Binder variants against a DUF3969 family protein

The feature that stands out at this site is a target lysine on a helix, flanked by greasy side chains and available to an acidic partner. The target is a DUF3969 family protein from Pseudomonas, and the binder is a 67-residue helical minibinder. All structures and binding outcomes here were computed from models, and none has been tested at the bench.

Target sequence: MKMICVPLTLEAMRLLDINDCPDSLLETIHLTDEDYKKLLISGAVETINNTLGKIIDDYEDESINTNEDLIKALAIFKDHLTPENSSIMKKLIHLNTIAIKNHTGLFFFF

Starting binder sequence: SYNEHVVKRAELFLKLVDAAEEKDEEEAKKTLDEMKEYVEENDLEDDEEFTAFVQKGEDILEALQNN

In silico complex, binder last:
């Protein structure tokens, strides 16, 4: 199952890097196949990859974890929100704001 | 800080999108007023991203009213 998460503290982010982070220290969304398709069709992932030099893709782990990149990603998610993808895109925007507030990152486990 | 403004902008955006999806014109108007008040109270009128943000909110409200 594909998921996106935000460590709620810098220590949680360190624990996630060594695959030792308790679930209670993460805010996580689990993507259905439908949500994943809507996210890809939106073009947001492609734009993030091209703009931020990321490799968010099937069977890849990737992250967005600098303040500058998180702000750019937030703008990209907002620009790609449509009525068809609103449910998943709102959740991503919400996670993105949490990452900015907590000085952590968005982590993609696809 | 500017990060706090970026976060608030995103939170107000989500609130406006929610109101528009629910066809709640009164909540959409109230949210747009909150957006404008936030920009004024924080001296963001000369910030191009916040000016565009308010304009996008007005466009969303107009589309809701014309539907």
């Amino acid at each position: 199952m594909k998921m996106i998460c935000v460590p709620l503290t810098l220590e949680a982010m360190r624990l996630l890097d060594i695959n030792d982070c308790p679930d209670s220290l993460l805010e996580t969304i689990h993507l259905t196949d439908e949500d994943y398709k809507k996210l890809l069709i939106s073009g947001a992932v492609e734009t993030i990859n091209n703009t931020l030099g990321k490799i968010i893709d099937d069977y890849e782990d990737e992250s967005i974890n600098t303040n500058e990149d998180l702000i750019k990603a937030l703008a990209i998610f907002k620009d790609h929100l449509t009525p068809e993808n609103s449910s998943i895109m709102k959740k991503l925007i919400h996670l993105n704001t949490i990452a900015i507030k907590n000085h952590t990152g968005l982590f993609f486990f696809f | 800080s500017y990060n706090e403004h970026v976060v608030k902008r995103a939170e107000l955006f989500l609130k406006l999108v929610d109101a528009a999806e629910e066809k709640d014109e009164e909540e959409a108007k109230k949210t747009l007023d909150e957006m404008k008040e936030y920009v004024e109270e924080n001296d963001l009128e000369d910030d191009e991203e916040f000016t565009a943000f308010v304009q996008k909110g007005e466009d969303i409200l107009e589309a809701l009213q014309n539907n």

That lysine is Lys90 of the target. Around it lie the target's Ile71, Leu74, Ile93, Thr97 and Ile100, with further lysines at 78 and 101, and a loop carrying Leu81. The starting binder covered this surface mainly with its first helix. Binder Val7, Ala10, Phe13 and Leu14 supplied nonpolar contacts, while binder Glu11, Asp18 and Glu21 paired with target lysines. Binder Asn3 hydrogen-bonded to target Asn67. Each variant below was compared with the reference, meaning the best design up to that point.

1. The first variant carried p.Val7Leu + p.Ala10Ile. With both swaps in this binder, predicted binding to the target went down, and the reference was kept. Val7 had rested against target Ile100 and Lys101; Leu7 kept both and added Thr97. Ala10 had touched only Leu74, whereas Ile10 also reached Lys78 and Ile93. Elsewhere, binder Phe13 lost Ile93 and Leu14 lost Lys90. The added bulk may have displaced those neighbors, though the pair cannot be separated.

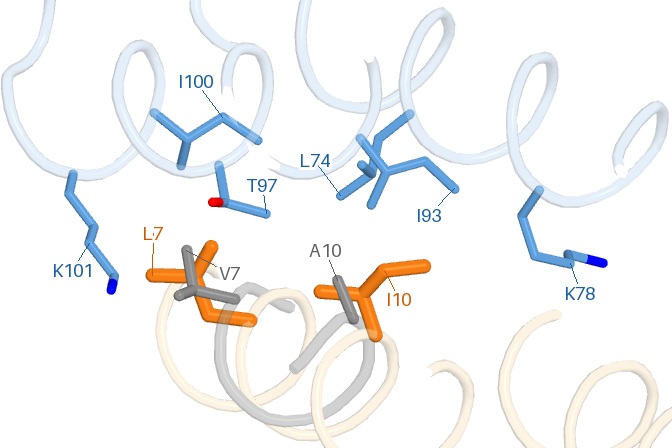
p.Val7Leu + p.Ala10Ile, with the old side chains in gray, the new ones in orange, and target residues Leu74, Lys78, Ile93, Thr97, Ile100 and Lys101 in blue. These views use one predicted model apiece and draw its polar contacts as dashes; only those that persist from model to model count as bonds in the text.

2. The next variant carried p.Leu14Trp. It looked like a much worse binder than the reference in the predictions, and was not carried forward. Leu14 had sat against target Lys90 and Ile93. With Trp14 the model gave no trustworthy placement, so no new contacts can be read. A likely reason is size: the large aromatic ring may not fit where leucine did.

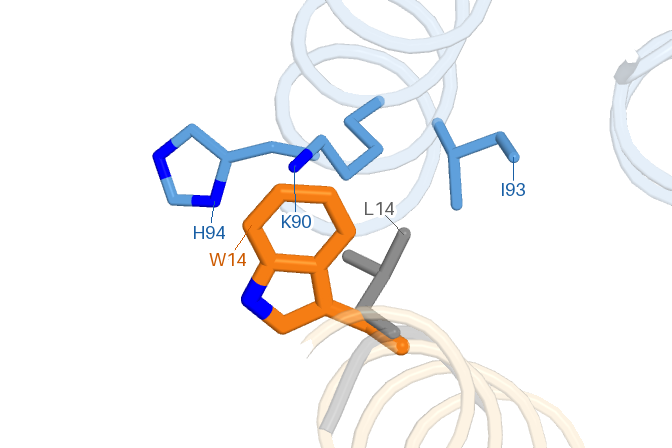
p.Leu14Trp laid onto the earlier design's pose, with target residues Lys90, Ile93 and His94.

3. This variant combined p.Ala10Leu + p.Glu21Ala. Carrying both, the modeled complex appeared far less stable than the reference, which stayed in place. Ala10 had touched target Leu74, and Glu21 had held a hydrogen bond to Ser86 and a salt bridge with Lys90. The variant's own pose was unreliable. Losing the negative charge opposite Lys90 probably hurt, but this pair alone could not show how much each swap contributed.

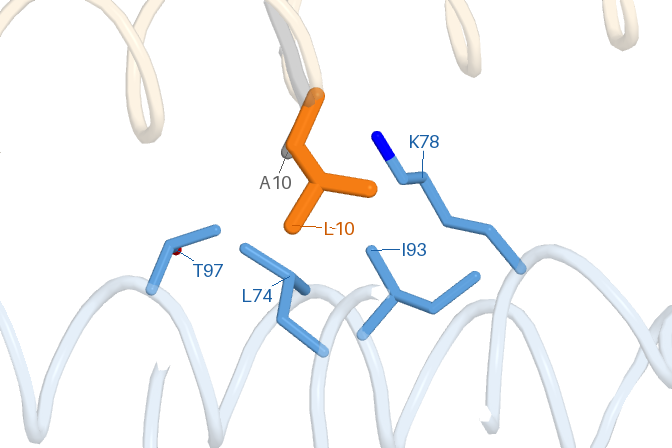
p.Ala10Leu, from the double variant, laid onto the earlier design's pose, with target residues Leu74, Lys78, Ile93 and Thr97.

4. Here the single swap was p.Ala10Trp. With it in this binder, predicted binding went down sharply, and the reference did not change. The small Ala10 had lain against target Leu74, and the model could not place Trp10 dependably. The inference is that this spot has too little room for so large a side chain.

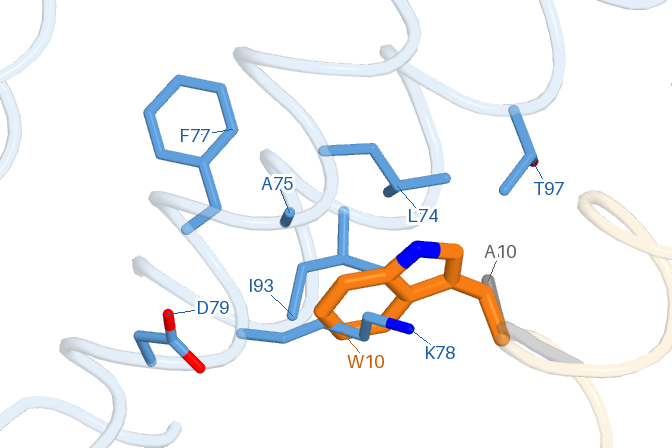
p.Ala10Trp laid onto the earlier design's pose, with target residues Leu74, Ala75, Phe77, Lys78, Asp79, Ile93 and Thr97.

5. The swap was p.Val6Phe. This variant looked like a much worse binder than the reference by prediction, and was set aside. Phe6 kept Val6's contact with target Ile71. The change showed up at binder Asn3, which gained contact with Ile71 but lost Ile100. The bulkier ring may have disturbed its surroundings, yet these modest changes do not fully account for so large a drop.

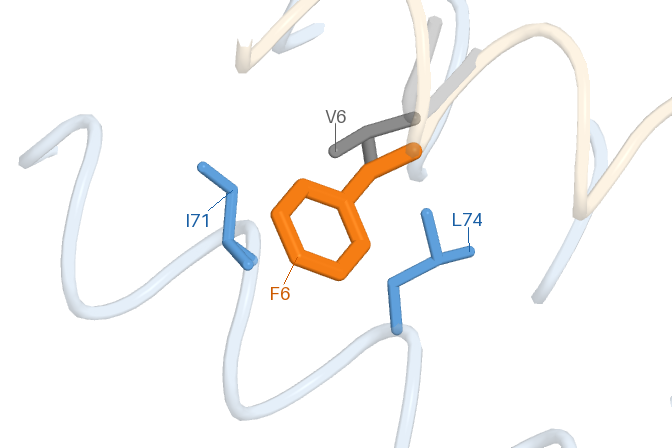
p.Val6Phe, with target residues Ile71 and Leu74.

6. This variant carried p.Phe13Arg + p.Val17Arg. With both in place, the modeled complex appeared far less stable than the reference, which was retained. Phe13 had covered target Lys78 and Ile93, while Val17 had only grazed Leu81, Ser86 and Lys90. No reliable pose emerged for the variant. Two added positive charges near target lysines would be expected to repel, but the separate effects remain unknown.

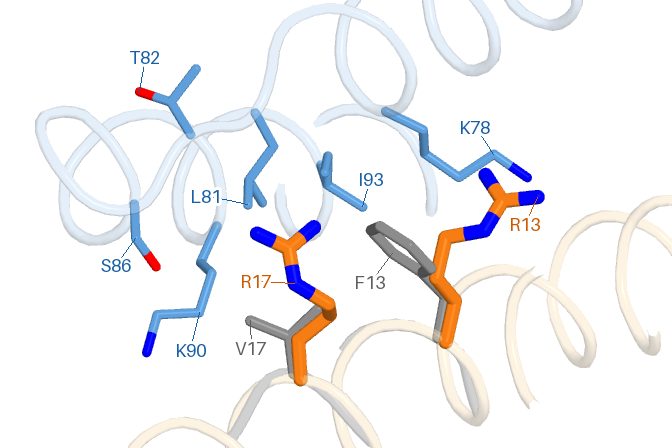
p.Phe13Arg + p.Val17Arg laid onto the earlier design's pose, with target residues Lys78, Leu81, Thr82, Ser86, Lys90 and Ile93.

7. The swap p.Glu21Ala was now made alone. With it in this binder, predicted binding went down, and the reference held. Glu21 had bonded to target Ser86 and paired with Lys90; Ala21 had no lasting contact with the target. Alanine can offer neither the charge nor the side-chain hydrogen bond, which plausibly explains the loss.

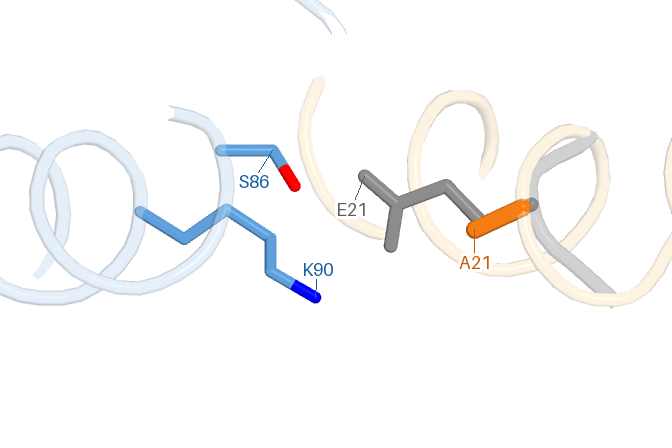
p.Glu21Ala, with target residues Ser86 and Lys90.

8. The swap was p.Asp18Asn. In the predictions this variant looked like neither a better nor a worse binder than the reference, so the reference stayed as it was. Asp18 had formed a salt bridge with target Lys90, and Asn18 replaced it with a hydrogen bond to the same lysine. Keeping a polar partner there may have offset the lost charge.

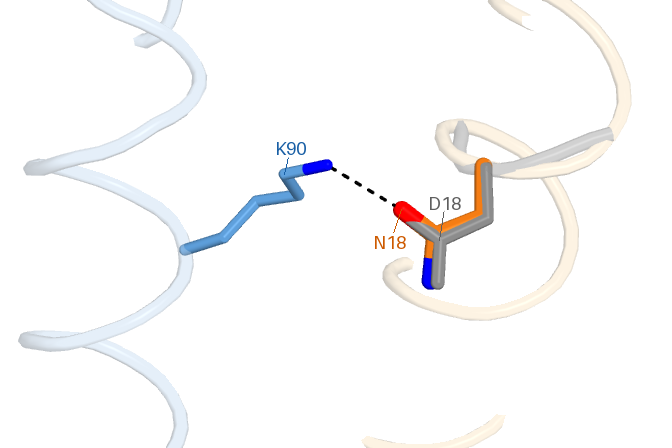
p.Asp18Asn, with target residue Lys90.

9. The swap was p.Val7Phe. Carrying it, the modeled complex appeared far less stable than the reference, and the swap was dropped. Val7 had nestled against target Ile100 and Lys101. Phe7 had no dependable predicted position. Its chemistry is still nonpolar, so size is the likelier problem.

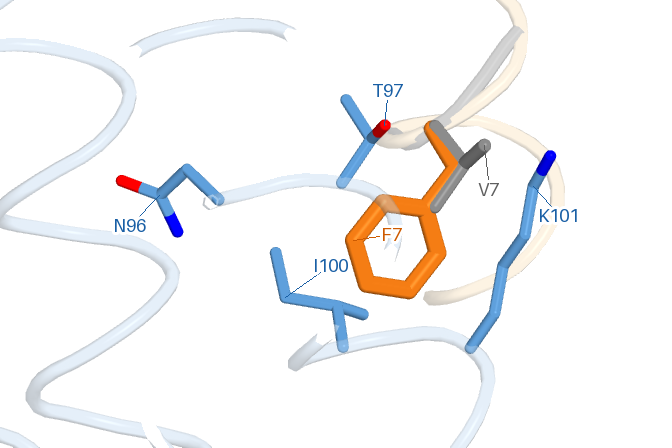
p.Val7Phe laid onto the earlier design's pose, with target residues Asn96, Thr97, Ile100 and Lys101.

10. The swap was p.Glu21His. With it in this binder, predicted binding went down by a wide margin, and the reference was unchanged. Glu21's hydrogen bond to target Ser86 and salt bridge with Lys90 were the contacts at stake, and the variant's pose was too uncertain to show what replaced them. Histidine is polar but lacks glutamate's negative charge, a plausible reason for a poor match to Lys90.

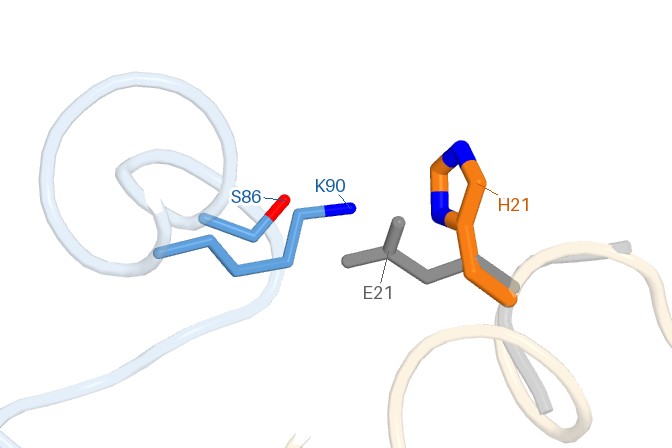
p.Glu21His, with target residues Ser86 and Lys90.

11. This variant carried p.Glu11Gln + p.Lys56Tyr. It looked like a better binder than the reference by prediction, and became the new reference. The contacts do not explain why. Glu11 had formed a salt bridge with target Lys101, while Gln11 only brushed it. Lys56 had lightly touched Lys78 and Asp79, and Tyr56 held no steady contact. Binder Val6 also lost Ile71. At this stage, neither swap could be given the credit.

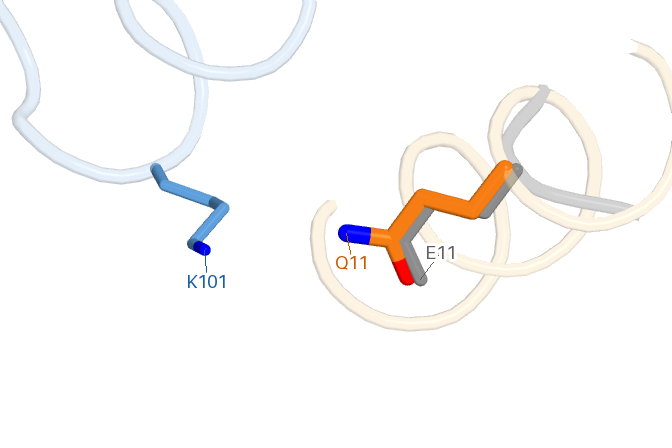
p.Glu11Gln, from the double variant, with target residue Lys101.

12. The swap p.Glu21Ala was repeated in the new reference. Carrying it, the modeled complex appeared far less stable than the reference, which was kept. The hydrogen bond to target Ser86 and the salt bridge with Lys90 again disappeared, with no steady contact from Ala21. Binder Val6 regained Ile71, but this evidently did not compensate. The lost charge pairing remains the likeliest reason.

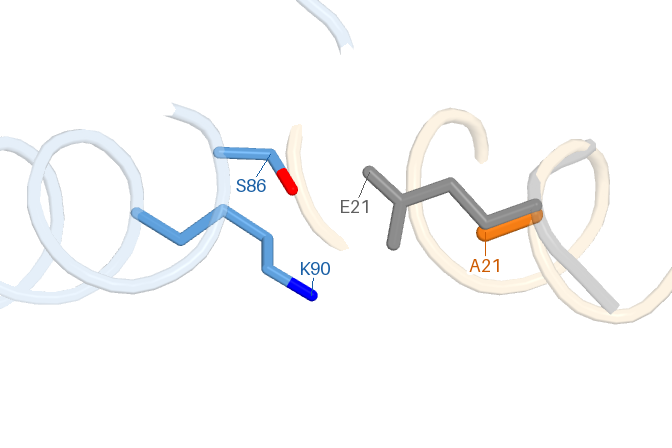
p.Glu21Ala in the updated binder, with target residues Ser86 and Lys90.

13. The swap was p.Leu14Ser. With it in this binder, predicted binding went down steeply, and the reference stood. In this reference Leu14 lay against target Lys90, Ile93 and His94. Ser14 gave no pose firm enough to interpret. Serine is smaller and polar, so it probably could not replace leucine's nonpolar cover over Ile93.

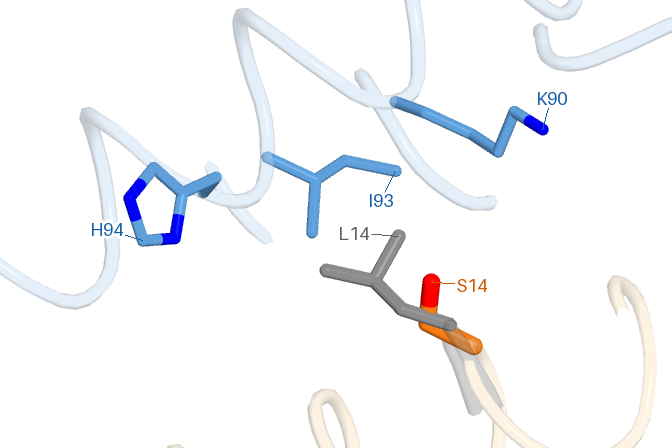
p.Leu14Ser laid onto the earlier design's pose, with target residues Lys90, Ile93 and His94.

14. The swap was p.Tyr2Asp. This variant looked like neither a better nor a worse binder than the reference in the predictions, and the reference was not replaced. Tyr2 had rested against target Ile71; Asp2 made no lasting contact. The modeled interface seems to have depended little on that touch.

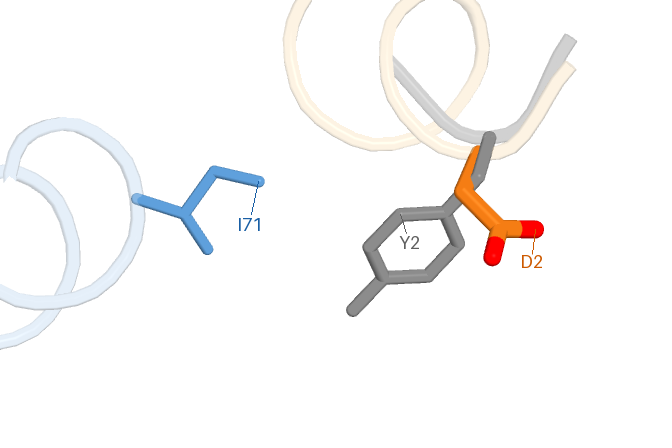
p.Tyr2Asp, with target residue Ile71.

15. This variant carried p.Val17Asn + p.Glu21Ser. With both, the modeled complex appeared far less stable than the reference, which remained in use. Val17 had made slight contact with target Leu81, Ser86 and Lys90, while Glu21 had bonded to Ser86 and paired with Lys90. The new pose was not dependable. Serine's lack of charge probably contributed, in line with the other Glu21 swaps, but the share due to Asn17 is unresolved.

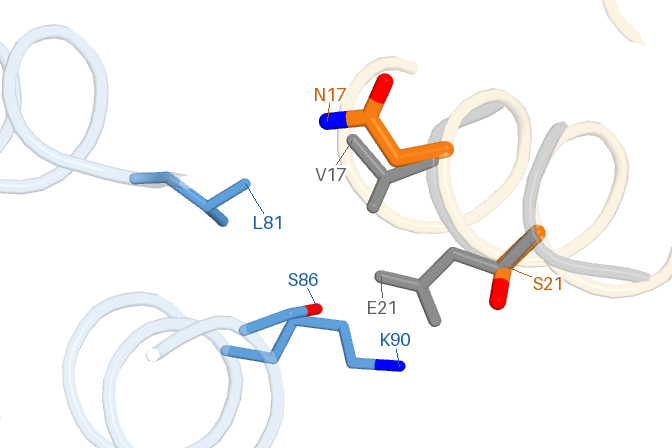
p.Val17Asn + p.Glu21Ser laid onto the earlier design's pose, with target residues Leu81, Ser86 and Lys90.

16. This variant carried p.Asn3Ser + p.Ala10Met. With both in this binder, predicted binding went down greatly, and the reference was retained. Asn3 had hydrogen-bonded to target Asn67 and touched Ile100; Ala10 had met Leu74. No trustworthy pose was available for the pair. Methionine's extra bulk at position 10 is one possible cause, but the loss of Asn3 is another.

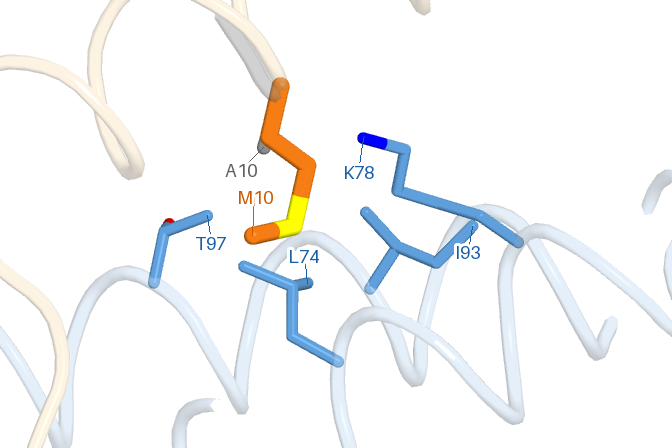
p.Ala10Met, from the double variant, laid onto the earlier design's pose, with target residues Leu74, Lys78, Ile93 and Thr97.

17. The swap was p.Tyr56Lys, restoring the original residue while keeping Gln11. This variant looked like a better binder than the reference by prediction, and replaced it. Tyr56 had no steady contact, whereas the Lys56 side chain lay along target Lys78 and hydrogen-bonded to the backbone of Leu81. Binder Val6 regained Ile71, Val17 met Leu81, and Glu21 added packing against Lys90. The new hydrogen bond may have helped. This result also isolates p.Glu11Gln: with Lys56 present in both, the Gln11 design ranked above the Glu11 original.

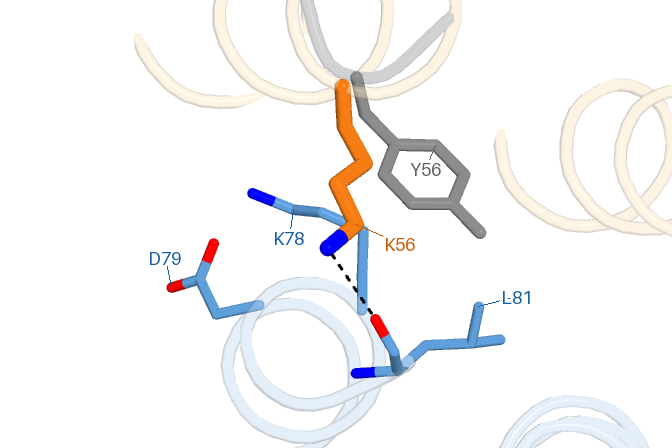
p.Tyr56Lys, with the old binder laid onto the new pose and target residues Lys78, Asp79 and Leu81.

18. The swap was p.Arg9Leu. Carrying it, the modeled complex appeared more stable than the reference, and this variant took its place. Arg9 had only grazed target Leu74, and Leu9 made no steady contact itself. Binder Val7 gained Thr97 and Glu49 gained Ile71, while Val6 lost Ile71 and Phe53 lost Ala75. Removing a positive charge from a binder facing several lysines may have helped, though the mixed contact changes do not settle it.

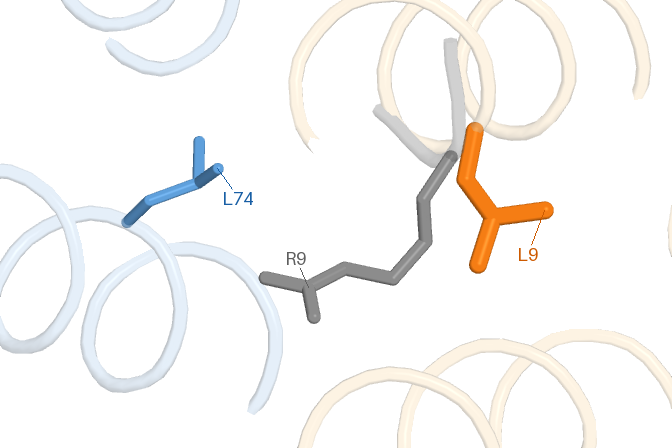
p.Arg9Leu, with target residue Leu74.

The overall best was this last variant, which carries p.Arg9Leu + p.Glu11Gln relative to the starting binder. It was predicted to bind far better than the start.

Final binder sequence: SYNEHVVKLAQLFLKLVDAAEEKDEEEAKKTLDEMKEYVEENDLEDDEEFTAFVQKGEDILEALQNN

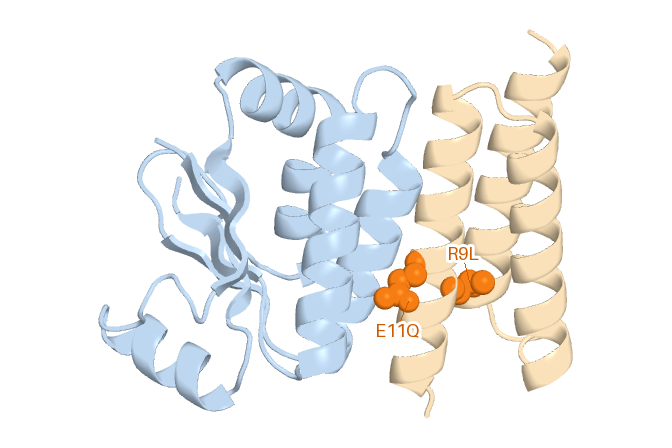
The whole final complex, with the target in pale blue, the binder in pale orange, and the side chains that differ from the start as orange spheres.

What this target wants from a binder, as far as the predictions go, is a compact nonpolar helix face with acidic or polar groups placed to meet its lysines. Position 21 gave the most consistent lesson. Glutamate there met target Ser86 and Lys90, and alanine and histidine were each predicted to weaken binding. Position 18 was more forgiving, since aspartate and asparagine both engaged Lys90 and scored about alike.

The predictions favor leucine at position 14, against target Lys90, Ile93 and His94; both tryptophan and serine fared far worse. Valine suited position 7, beside Thr97, Ile100 and Lys101, where phenylalanine was strongly disfavored. Alanine suited position 10, against Leu74. Tryptophan failed there on its own, while isoleucine, leucine and methionine appeared only in losing pairs, so their individual effects remain open. Valine was also favored over phenylalanine at position 6.

Phe13 against Lys78 and Ile93, Val17 near Leu81 and Lys90, and Asn3 with Asn67 and Ile100 are worth keeping provisionally, because their replacements were tested only in combination. On the third helix, lysine at position 56 was favored over tyrosine, with its side chain reaching the backbone of Leu81.

Some gains came without a clear contact to explain them. Glutamine at position 11 outperformed glutamate despite giving up a salt bridge with Lys101, and leucine at position 9 outperformed arginine without touching the target steadily. A visible charge pair is therefore not always worth preserving, and a residue at the edge can matter without a firm contact. The main things to avoid are large aromatic rings at positions 6, 7, 10 and 14, and loss of the negative charge at position 21.